Fitting a nanobody to a cystatin surface

A binder for this site must cover greasy side chains while accommodating the charged and polar groups around them. The target, a cystatin domain-containing protein from Apioideae, presents a helix on which phenylalanine, alanine and leucine lie beside lysine and glutamate, with strands and loops close by.

The target sequence is: MAQKYYILILLLSLSSIPGHFSDSAVGRKGLAGGWQAIKNANDPIIQEIGKFAVAAFNLVHNKNLVFQGVIKGETQIVAGTNFRLTISVKDMDVSMNVSINYQATVFDQPWTHTRNLTSFKPM

The starting nanobody is: QVQLVESGGGSVQAGGSLRLSCAASGSTSSISAMAWFRQAPGKGREGVAVIVYQPIYTDAVKGRFTISQDNAKNTLYLQMNSLKPEDTAMYYCAAEEPDDDGDVVTNAKSMDYWGQGTQVTVSS

Co-folded model of the target and the binder:
Amino acid sequence: MAQKYYILILLLSLSSIPGHFSDSAVGRKGLAGGWQAIKNANDPIIQEIGKFAVAAFNLVHNKNLVFQGVIKGETQIVAGTNFRLTISVKDMDVSMNVSINYQATVFDQPWTHTRNLTSFKPM
Amino acid sequence: QVQLVESGGGSVQAGGSLRLSCAASGSTSSISAMAWFRQAPGKGREGVAVIVYQPIYTDAVKGRFTISQDNAKNTLYLQMNSLKPEDTAMYYCAAEEPDDDGDVVTNAKSMDYWGQGTQVTVSS
């Protein structure tokens, strides 16, 4: 009982600091390999990671994909975060009216300003 | 209307370093992405690096080149280390305005503004 009140007080006093208990939540709900489902893919942070993945793929492979949105994804905590996202795009070199899904993996480590596209494959 | 002017090109021996600059002027507040492209003789224009949300590099230059902007976002830089003869090319600064959804594509076809280029020559 007393521990609940102290934790709540700490969270209220540190409400501007994200990541309480979530940083230690690795494995609380795991897919195989320690992946956890993203609850809200429409979160601006998730959409930003998706936009980065498409931009990186276009630059590296000289492609003309237009980001449509992140449909769903998972995260994996590994001294940073691996994001595995299902991304809807339009390939402007093929058809402007057809959306295609890709699975992208992005490693993000904000405290070192590191973000890398590690996989980008059609689904 | 945006104007881009590159500088800092020149000749260097393999293993050397150069720093390219791109001065932007005009209506620069409308720019969402800035990039470096290069074109070797007889080849098409290819991407090198872009700044949108985070720096993005092609595999050919990762770990050797660093793209950056100053705080005013009026000057784009490309620090080129460990230069190879294969890096010999005309280097172009480019900029992209966002689409209706606020997004950019970041390939050569999507760039709205181009500089005139600066030559980089790497001798063995």
């Amino acid at each position: 009982m007393a521990q609940k009140y102290y934790i709540l007080i700490l969270l209220l006093s540190l409400s501007s600091i994200p990541g309480h208990f979530s940083d230690s939540a690795v494995g609380r709900k795991g897919l195989a390999g320690g992946w956890q489902a993203i609850k809200n893919a429409n979160d601006p942070i998730i959409q930003e990671i998706g936009k980065f993945a498409v931009a990186a793929f276009n630059l590296v492979h000289n492609k003309n994909l237009v980001f449509q949105g992140v449909i769903k994804g998972e995260t994996q905590i590994v001294a940073g975060t691996n994001f595995r996202l299902t991304i809807s795009v339009k390939d402007m070199d093929v058809s402007m009216n057809v959306s295609i899904n890709y699975q992208a993996t992005v490693f993000d480590q904000p405290w070192t300003h590191t973000r890398n596209l590690t996989s980008f494959k059609p689904m | 209307q945006v104007q881009l002017v590159e500088s800092g090109g020149g000749s260097v021996q393999a293993g050397g370093s150069l720093r390219l600059s791109c001065a932007a002027s005009g209506s620069t507040s409308s720019i969402s992405a800035m990039a470096w492209f290069r074109q070797a003789p007889g080849k098409g224009r290819e991407g090198v690096a872009v700044i949108v949300y985070q720096p993005i590099y092609t595999d050919a230059v990762k770990g050797r080149f660093t793209i950056s902007q100053d705080n005013a976002k009026n000057t784009l830089y490309l620090q080129m280390n460990s230069l190879k003869p294969e890096d010999t090319a005309m280097y172009y600064c480019a900029a992209e305005e966002p689409d209706d959804d606020g997004d950019v594509v970041t390939n050569a076809k999507s760039m709205d503004y181009w500089g005139q280029g600066t030559q980089v020559t790497v001798s063995s």

All structures and changes in binding described here are computed, not measured. Residues are numbered sequentially along each chain, not by an antibody scheme. Each mutant is built on, and compared with, the best design so far, called the template.

In the starting model, binder Val50, Tyr53, Gln54, Ile56 and Thr58 of the CDR2 loop lie along the helix. The CDR3 loop adds hydrogen bonds, along with salt bridges to target Lys51 and Asp93.

The CDR2 mutant Tyr53→Leu is predicted to bind more weakly. The tyrosine rests against target Glu48, Lys51 and Phe52, whereas the mutant cannot be placed reliably. Leucine may be a poor substitute for a flat, partly polar ring beside these charges.

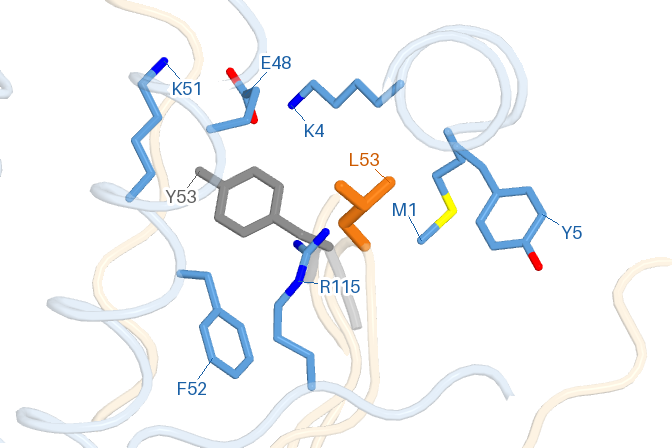
Tyr53→Leu near target Glu48, Lys51 and Phe52, with the old side chain gray, the new one orange and target residues blue. In every panel, a dashed line is a polar contact in that particular model; a bond that most other predictions lack is treated as absent in the text.

Next door, Gln54→Tyr is also expected to reduce affinity. Glutamine lies against target Phe52 and Arg115. A ring could in principle suit both, but the mutant has no dependable modelled position, so contacts cannot explain the loss.

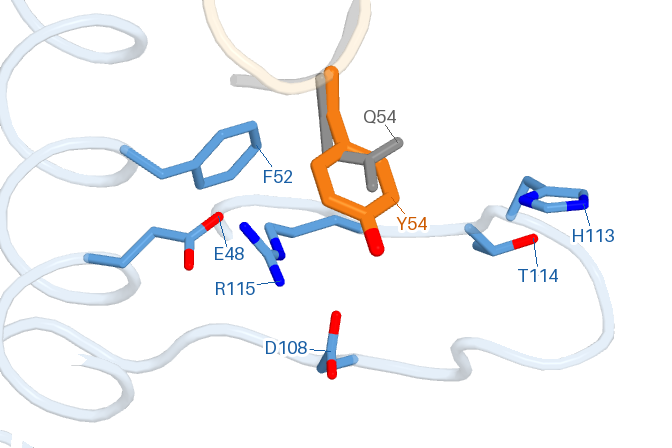
Gln54→Tyr with target Phe52, His113, Thr114 and Arg115.

With Asp100→Pro + Val105→Pro in CDR3, predicted binding is much weaker. Asp100 has no steady partner, but Val105 touches target Asn64 and makes a backbone hydrogen bond to target Asn58. The mutant's placement is uncertain. Proline restricts the backbone and lacks an amide hydrogen, so either mutation could distort the loop.

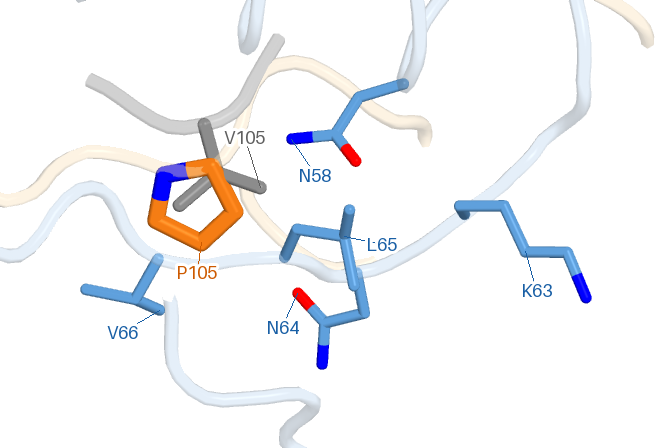
Val105→Pro laid onto the template's pose, near target Asn58 and Asn64.

Tyr53→His + Gln54→Tyr is predicted to bind more tightly and becomes the template. His53 trades the old helix contacts for a backbone hydrogen bond to target His113. Tyr54 keeps target Phe52 and Arg115 and extends to His113 and Thr114. Because Tyr54 alone is disfavored, its value appears to depend on its neighbor: perhaps the smaller histidine allows it room to settle.

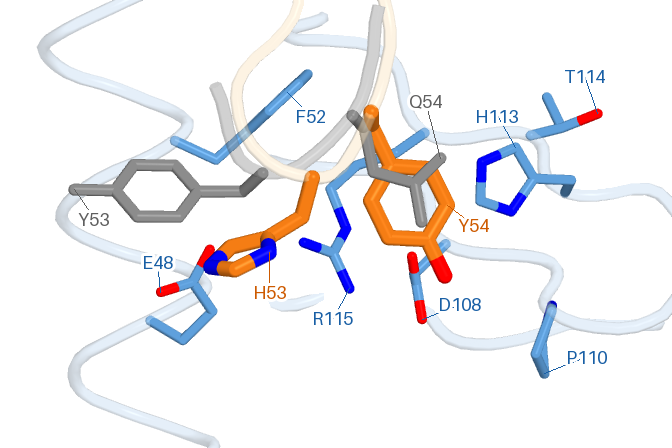
Tyr53→His + Gln54→Tyr among target Glu48, Phe52, His113 and Arg115.

The calculation disfavors Tyr54→Trp + Asp103→Leu. Tryptophan retains target Phe52, His113 and Arg115 but loses Thr114. In CDR3, Leu103 lies against target Lys51 and Phe67 but cannot form the aspartate's salt bridge to that lysine. The cost cannot be assigned to either mutation alone.

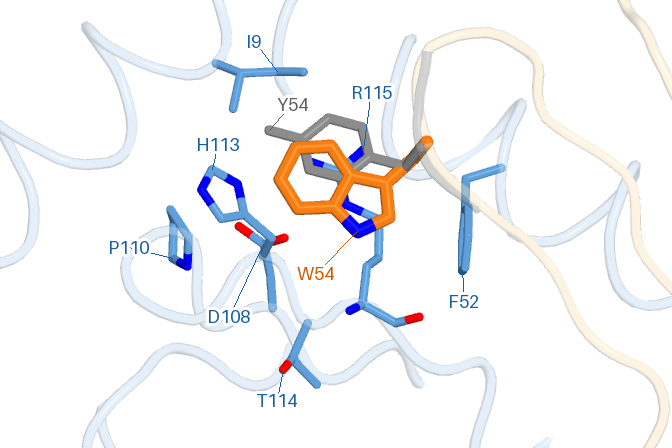
Tyr54→Trp near target Phe52, His113 and Thr114, with the template laid onto the mutant's pose.

Val105→His is predicted to bind far worse. No trustworthy arrangement replaces the valine's contacts with target Asn58 and Asn64. Although these partners are polar, the space beside them may suit a branched aliphatic group better than a polar ring.

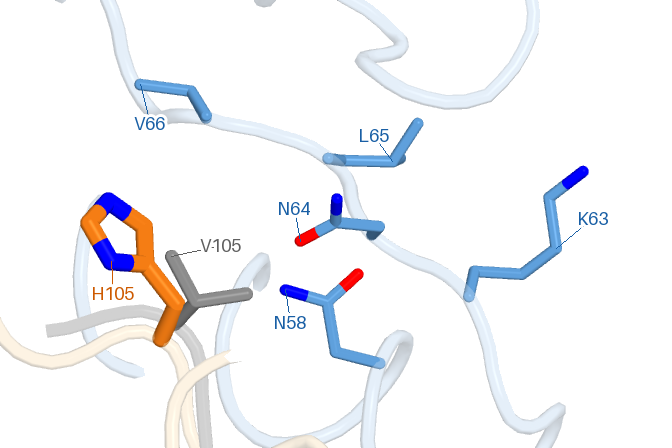
Val105→His beside target Asn58, Asn64 and Val66.

Tyr57→Ser + Thr58→Ile, in CDR2, is expected to reduce affinity sharply. In the template, Tyr57 only grazes target Leu59 and Val60, while Thr58 sits against Leu59. The mutant's binding geometry is unresolved. Losing the ring might unsettle the loop, or isoleucine might fit poorly.

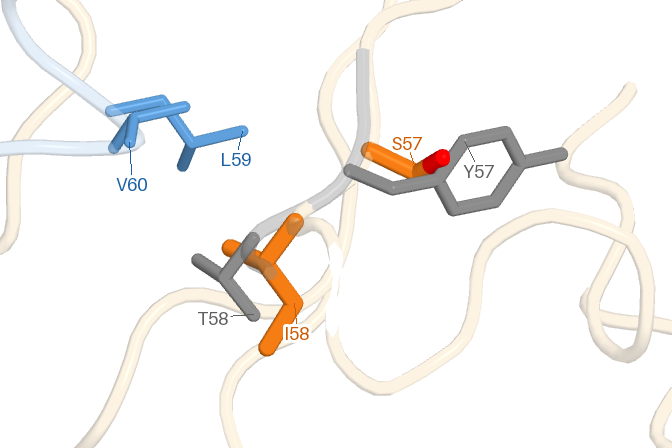
Tyr57→Ser + Thr58→Ile near target Leu59 and Val60.

Val105→Ile is predicted to bind better and is carried forward. Isoleucine preserves both the backbone hydrogen bond to target Asn58 and the packing against target Asn64. It branches close to the backbone as valine does, so it probably maintains the loop's shape while its extra carbon fills more space.

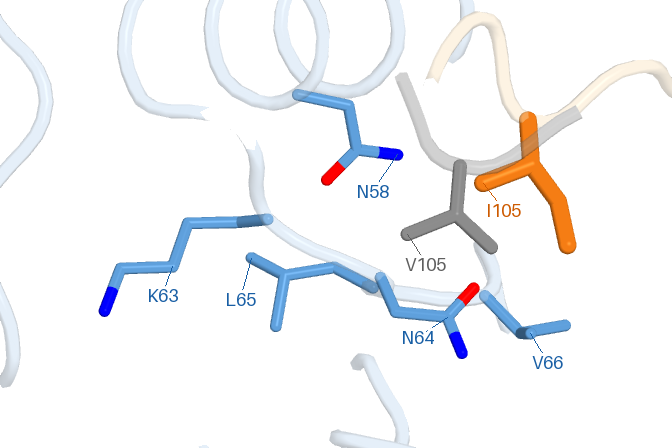
Val105→Ile beside target Asn58, Asn64 and Val66.

For Val52→Phe in CDR2, predicted binding is stronger, and the mutation joins the template. Valine makes no lasting contact, but the phenyl ring reaches target Lys51 and Ala55. The lysine's hydrocarbon stem and the alanine's methyl group plausibly give it a nonpolar ledge.

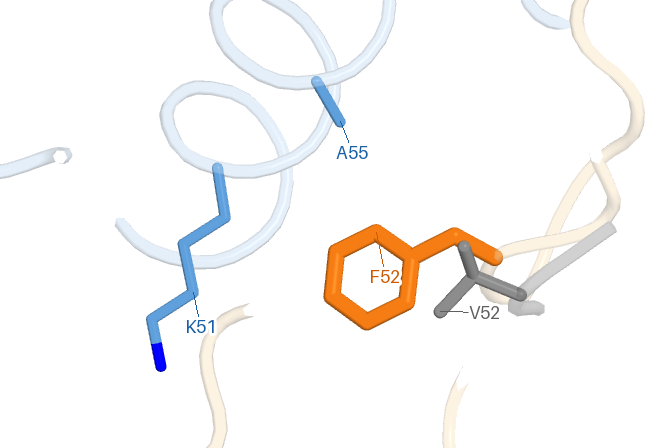
Binder Val52→Phe with target Lys51 and Ala55.

The mutant Thr58→Asn is predicted to bind more weakly. Threonine's packing against target Leu59 gives way to glancing contact with Leu59 and Val60, and binder Phe52 loses target Lys51. The more polar amide, which lacks threonine's methyl group, seems less suited to this greasy end of the helix.

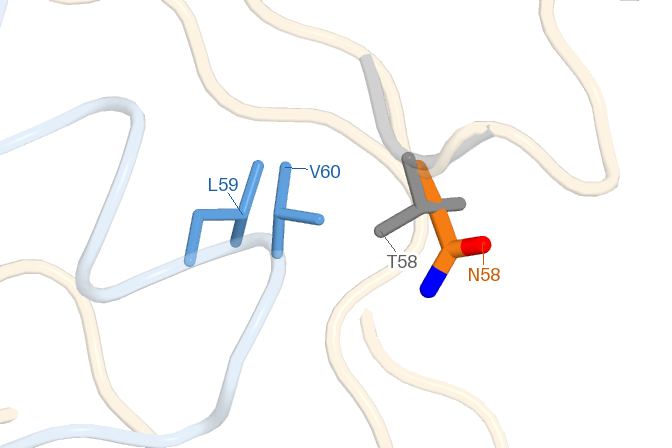
Binder Thr58→Asn near target Leu59 and Val60.

Pro55→Val is strongly disfavored by the calculation. This CDR2 proline merely brushes target Phe52 and Arg115, and valine brushes only Phe52. The larger changes occur nearby: binder Phe52 loses target Lys51 and Ala55, while Tyr54 exchanges target His113 for Ala55. Proline probably holds the turn that aims both rings.

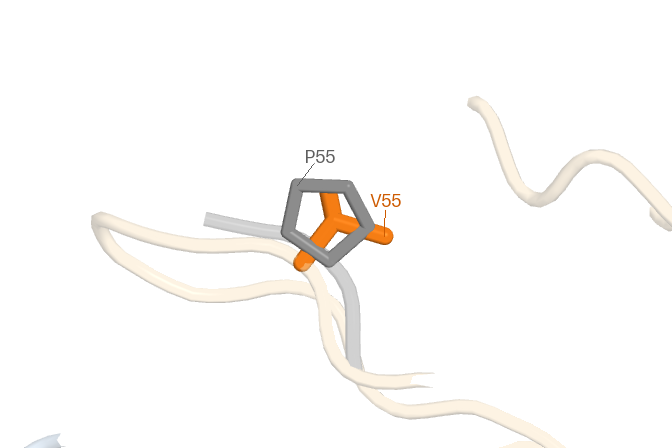
Pro55→Val, with no target residue near enough to be drawn.

Predicted binding is much weaker for Tyr54→Glu + Thr58→Phe. Glu54 stays against target His113 and Arg115 but gives up Phe52 and Thr114. Position 58 moves from target Leu59 to Val60, and His53 gains target Glu48. Reduced coverage of the helix's nonpolar face is a likely cause, to which either mutation could contribute.

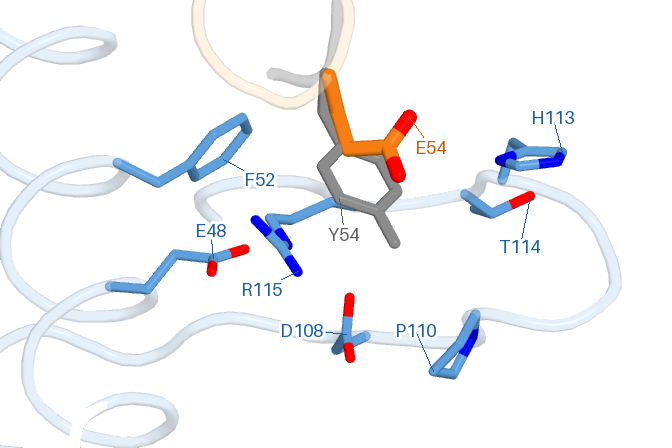
Tyr54→Glu among target Phe52, His113, Thr114 and Arg115.

Asp103→Gly is expected to enhance affinity, and the template adopts it. The salt bridge to target Lys51 disappears, leaving only faint contact, but the nanobody shifts and its Thr106 now packs against target Ala55. Glycine's flexibility may permit a better fit. An exposed salt bridge is often worth little, since water already solvates both charges well.

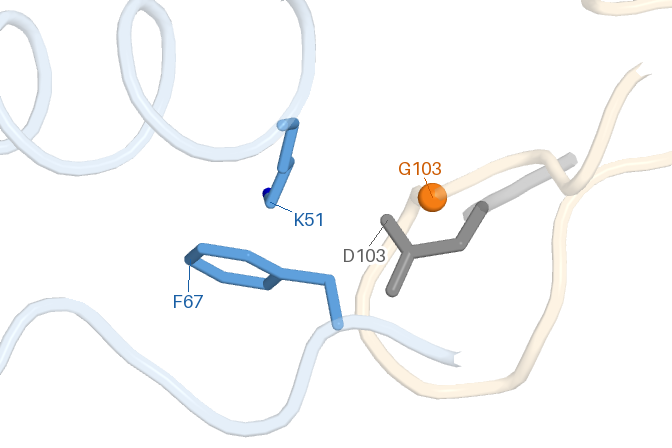
Asp103→Gly near target Lys51 and Phe67.

The adjacent mutation Gly102→Pro gives a design predicted to bind far worse. Glycine scarcely meets target Lys51, whereas proline lies against target Phe67 and the nanobody moves. Binder Val104 gains target Asn64 and Val66, but Ile105 loses Asn64, binder Phe52 loses target Ala55, and Asp101 loses its backbone hydrogen bond to target Lys51. A stiffer loop apparently gains new contacts at the expense of more useful ones.

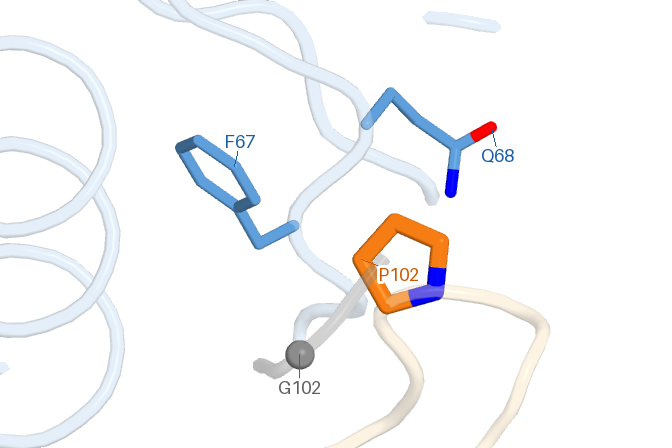
Gly102→Pro near target Phe67 and Gln68, with the template laid onto the mutant's pose.

The calculation favors Asp101→Ser + Thr106→Ala, and both mutations are kept. Ser101 retains the backbone hydrogen bond to target Lys51, adds one to the backbone of target Phe67, and rests against that residue. Ala106 gives up threonine's hydrogen bond to the backbone of target Ala55 but still packs there. The serine's new contacts offer a plausible explanation, although neither mutation is tested alone.

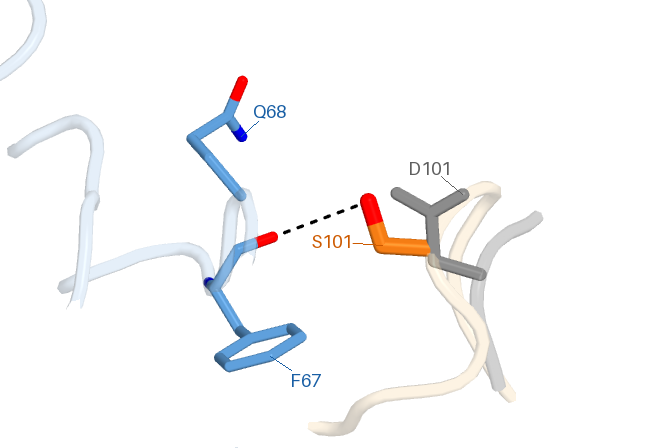
Asp101→Ser beside target Phe67 and Gln68.

Ile56→Met leaves predicted binding essentially unchanged, so the template keeps isoleucine. Both side chains cover target Phe52, Ala55, Ala56 and Leu59. This central patch seems to accept more than one nonpolar shape of similar size.

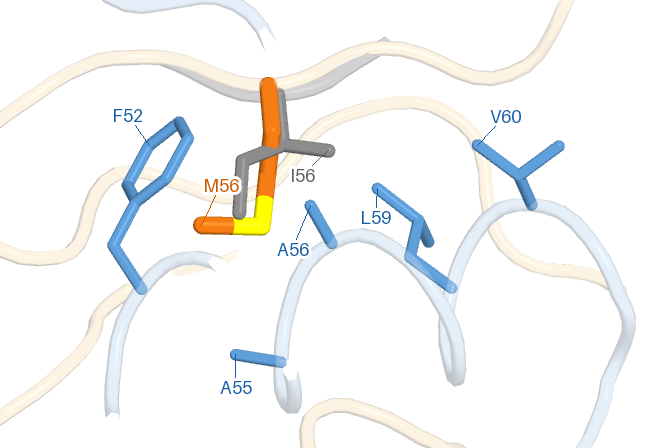
Ile56→Met with target Phe52, Ala55, Ala56 and Leu59.

Tyr54→His + Gly102→Ala is predicted to bind worse. His54 keeps target Phe52 and Arg115 and hydrogen-bonds to the latter, but loses His113 and Thr114. Ala102 skims target Val66 and Phe67 as well as Lys51. Binder Asp100 gains a backbone hydrogen bond to that lysine, yet Ser101 loses its hydrogen bonds and binder Phe52 parts from target Phe52. The smaller ring, a rearranged CDR3 or both may be responsible.

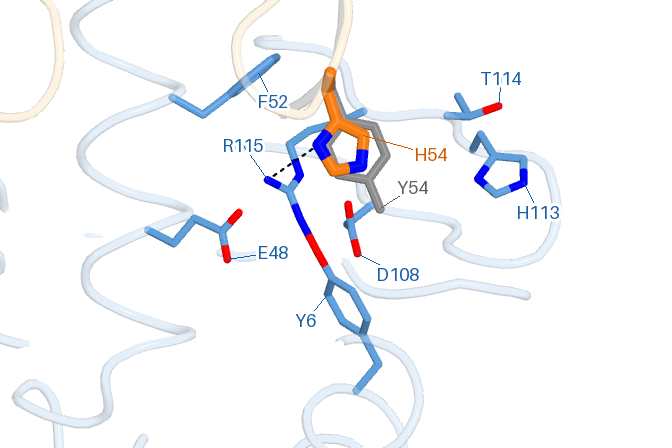
Tyr54→His among target Phe52, His113, Thr114 and Arg115.

The best design overall carries Val52→Phe + Tyr53→His + Gln54→Tyr + Asp101→Ser + Asp103→Gly + Val105→Ile + Thr106→Ala. It is predicted to bind far more tightly than the starting nanobody, and its interface is modelled with confidence.

Its sequence is: QVQLVESGGGSVQAGGSLRLSCAASGSTSSISAMAWFRQAPGKGREGVAVIFHYPIYTDAVKGRFTISQDNAKNTLYLQMNSLKPEDTAMYYCAAEEPDDSGGVIANAKSMDYWGQGTQVTVSS

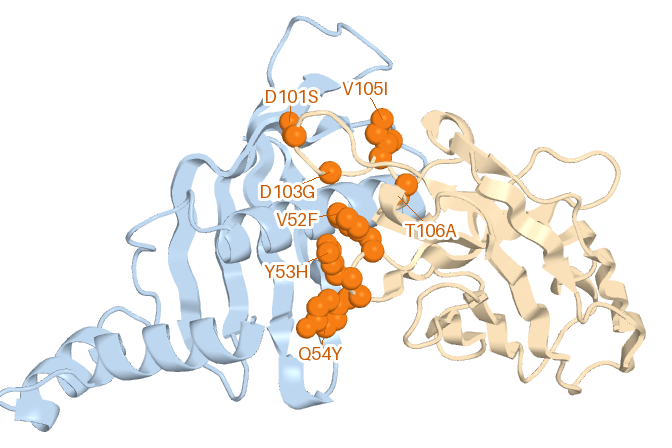
The whole final complex, with the target pale blue, the binder pale orange and side chains that differ from the start shown as orange spheres.

Against this target, the predictions favor a CDR2 that covers the helix with nonpolar surface. Isoleucine or methionine at binder position 56 occupies the center, Val50 and Thr58 meet target Leu59, and binder Phe52 lies against target Lys51 and Phe52. Tyr54 spans from target Phe52 to His113, Thr114 and Arg115, and is favored together with His53, which finally rests against target Glu48. Pro55 appears to keep these rings aligned.

In CDR3, the predictions favor small residues at positions 101 to 103 and 106, with a branched aliphatic side chain at 105. This arrangement supports hydrogen bonds from Ser101 to target Lys51 and Phe67, from Ile105 to target Asn58, and from Asn107 to target Lys63 and Asn64, without needing the salt bridge to Lys51. The calculations argue against proline at binder position 102, histidine at 105, asparagine at 58 and valine at 55, and against combinations that draw position 54 away from the patch its tyrosine covers.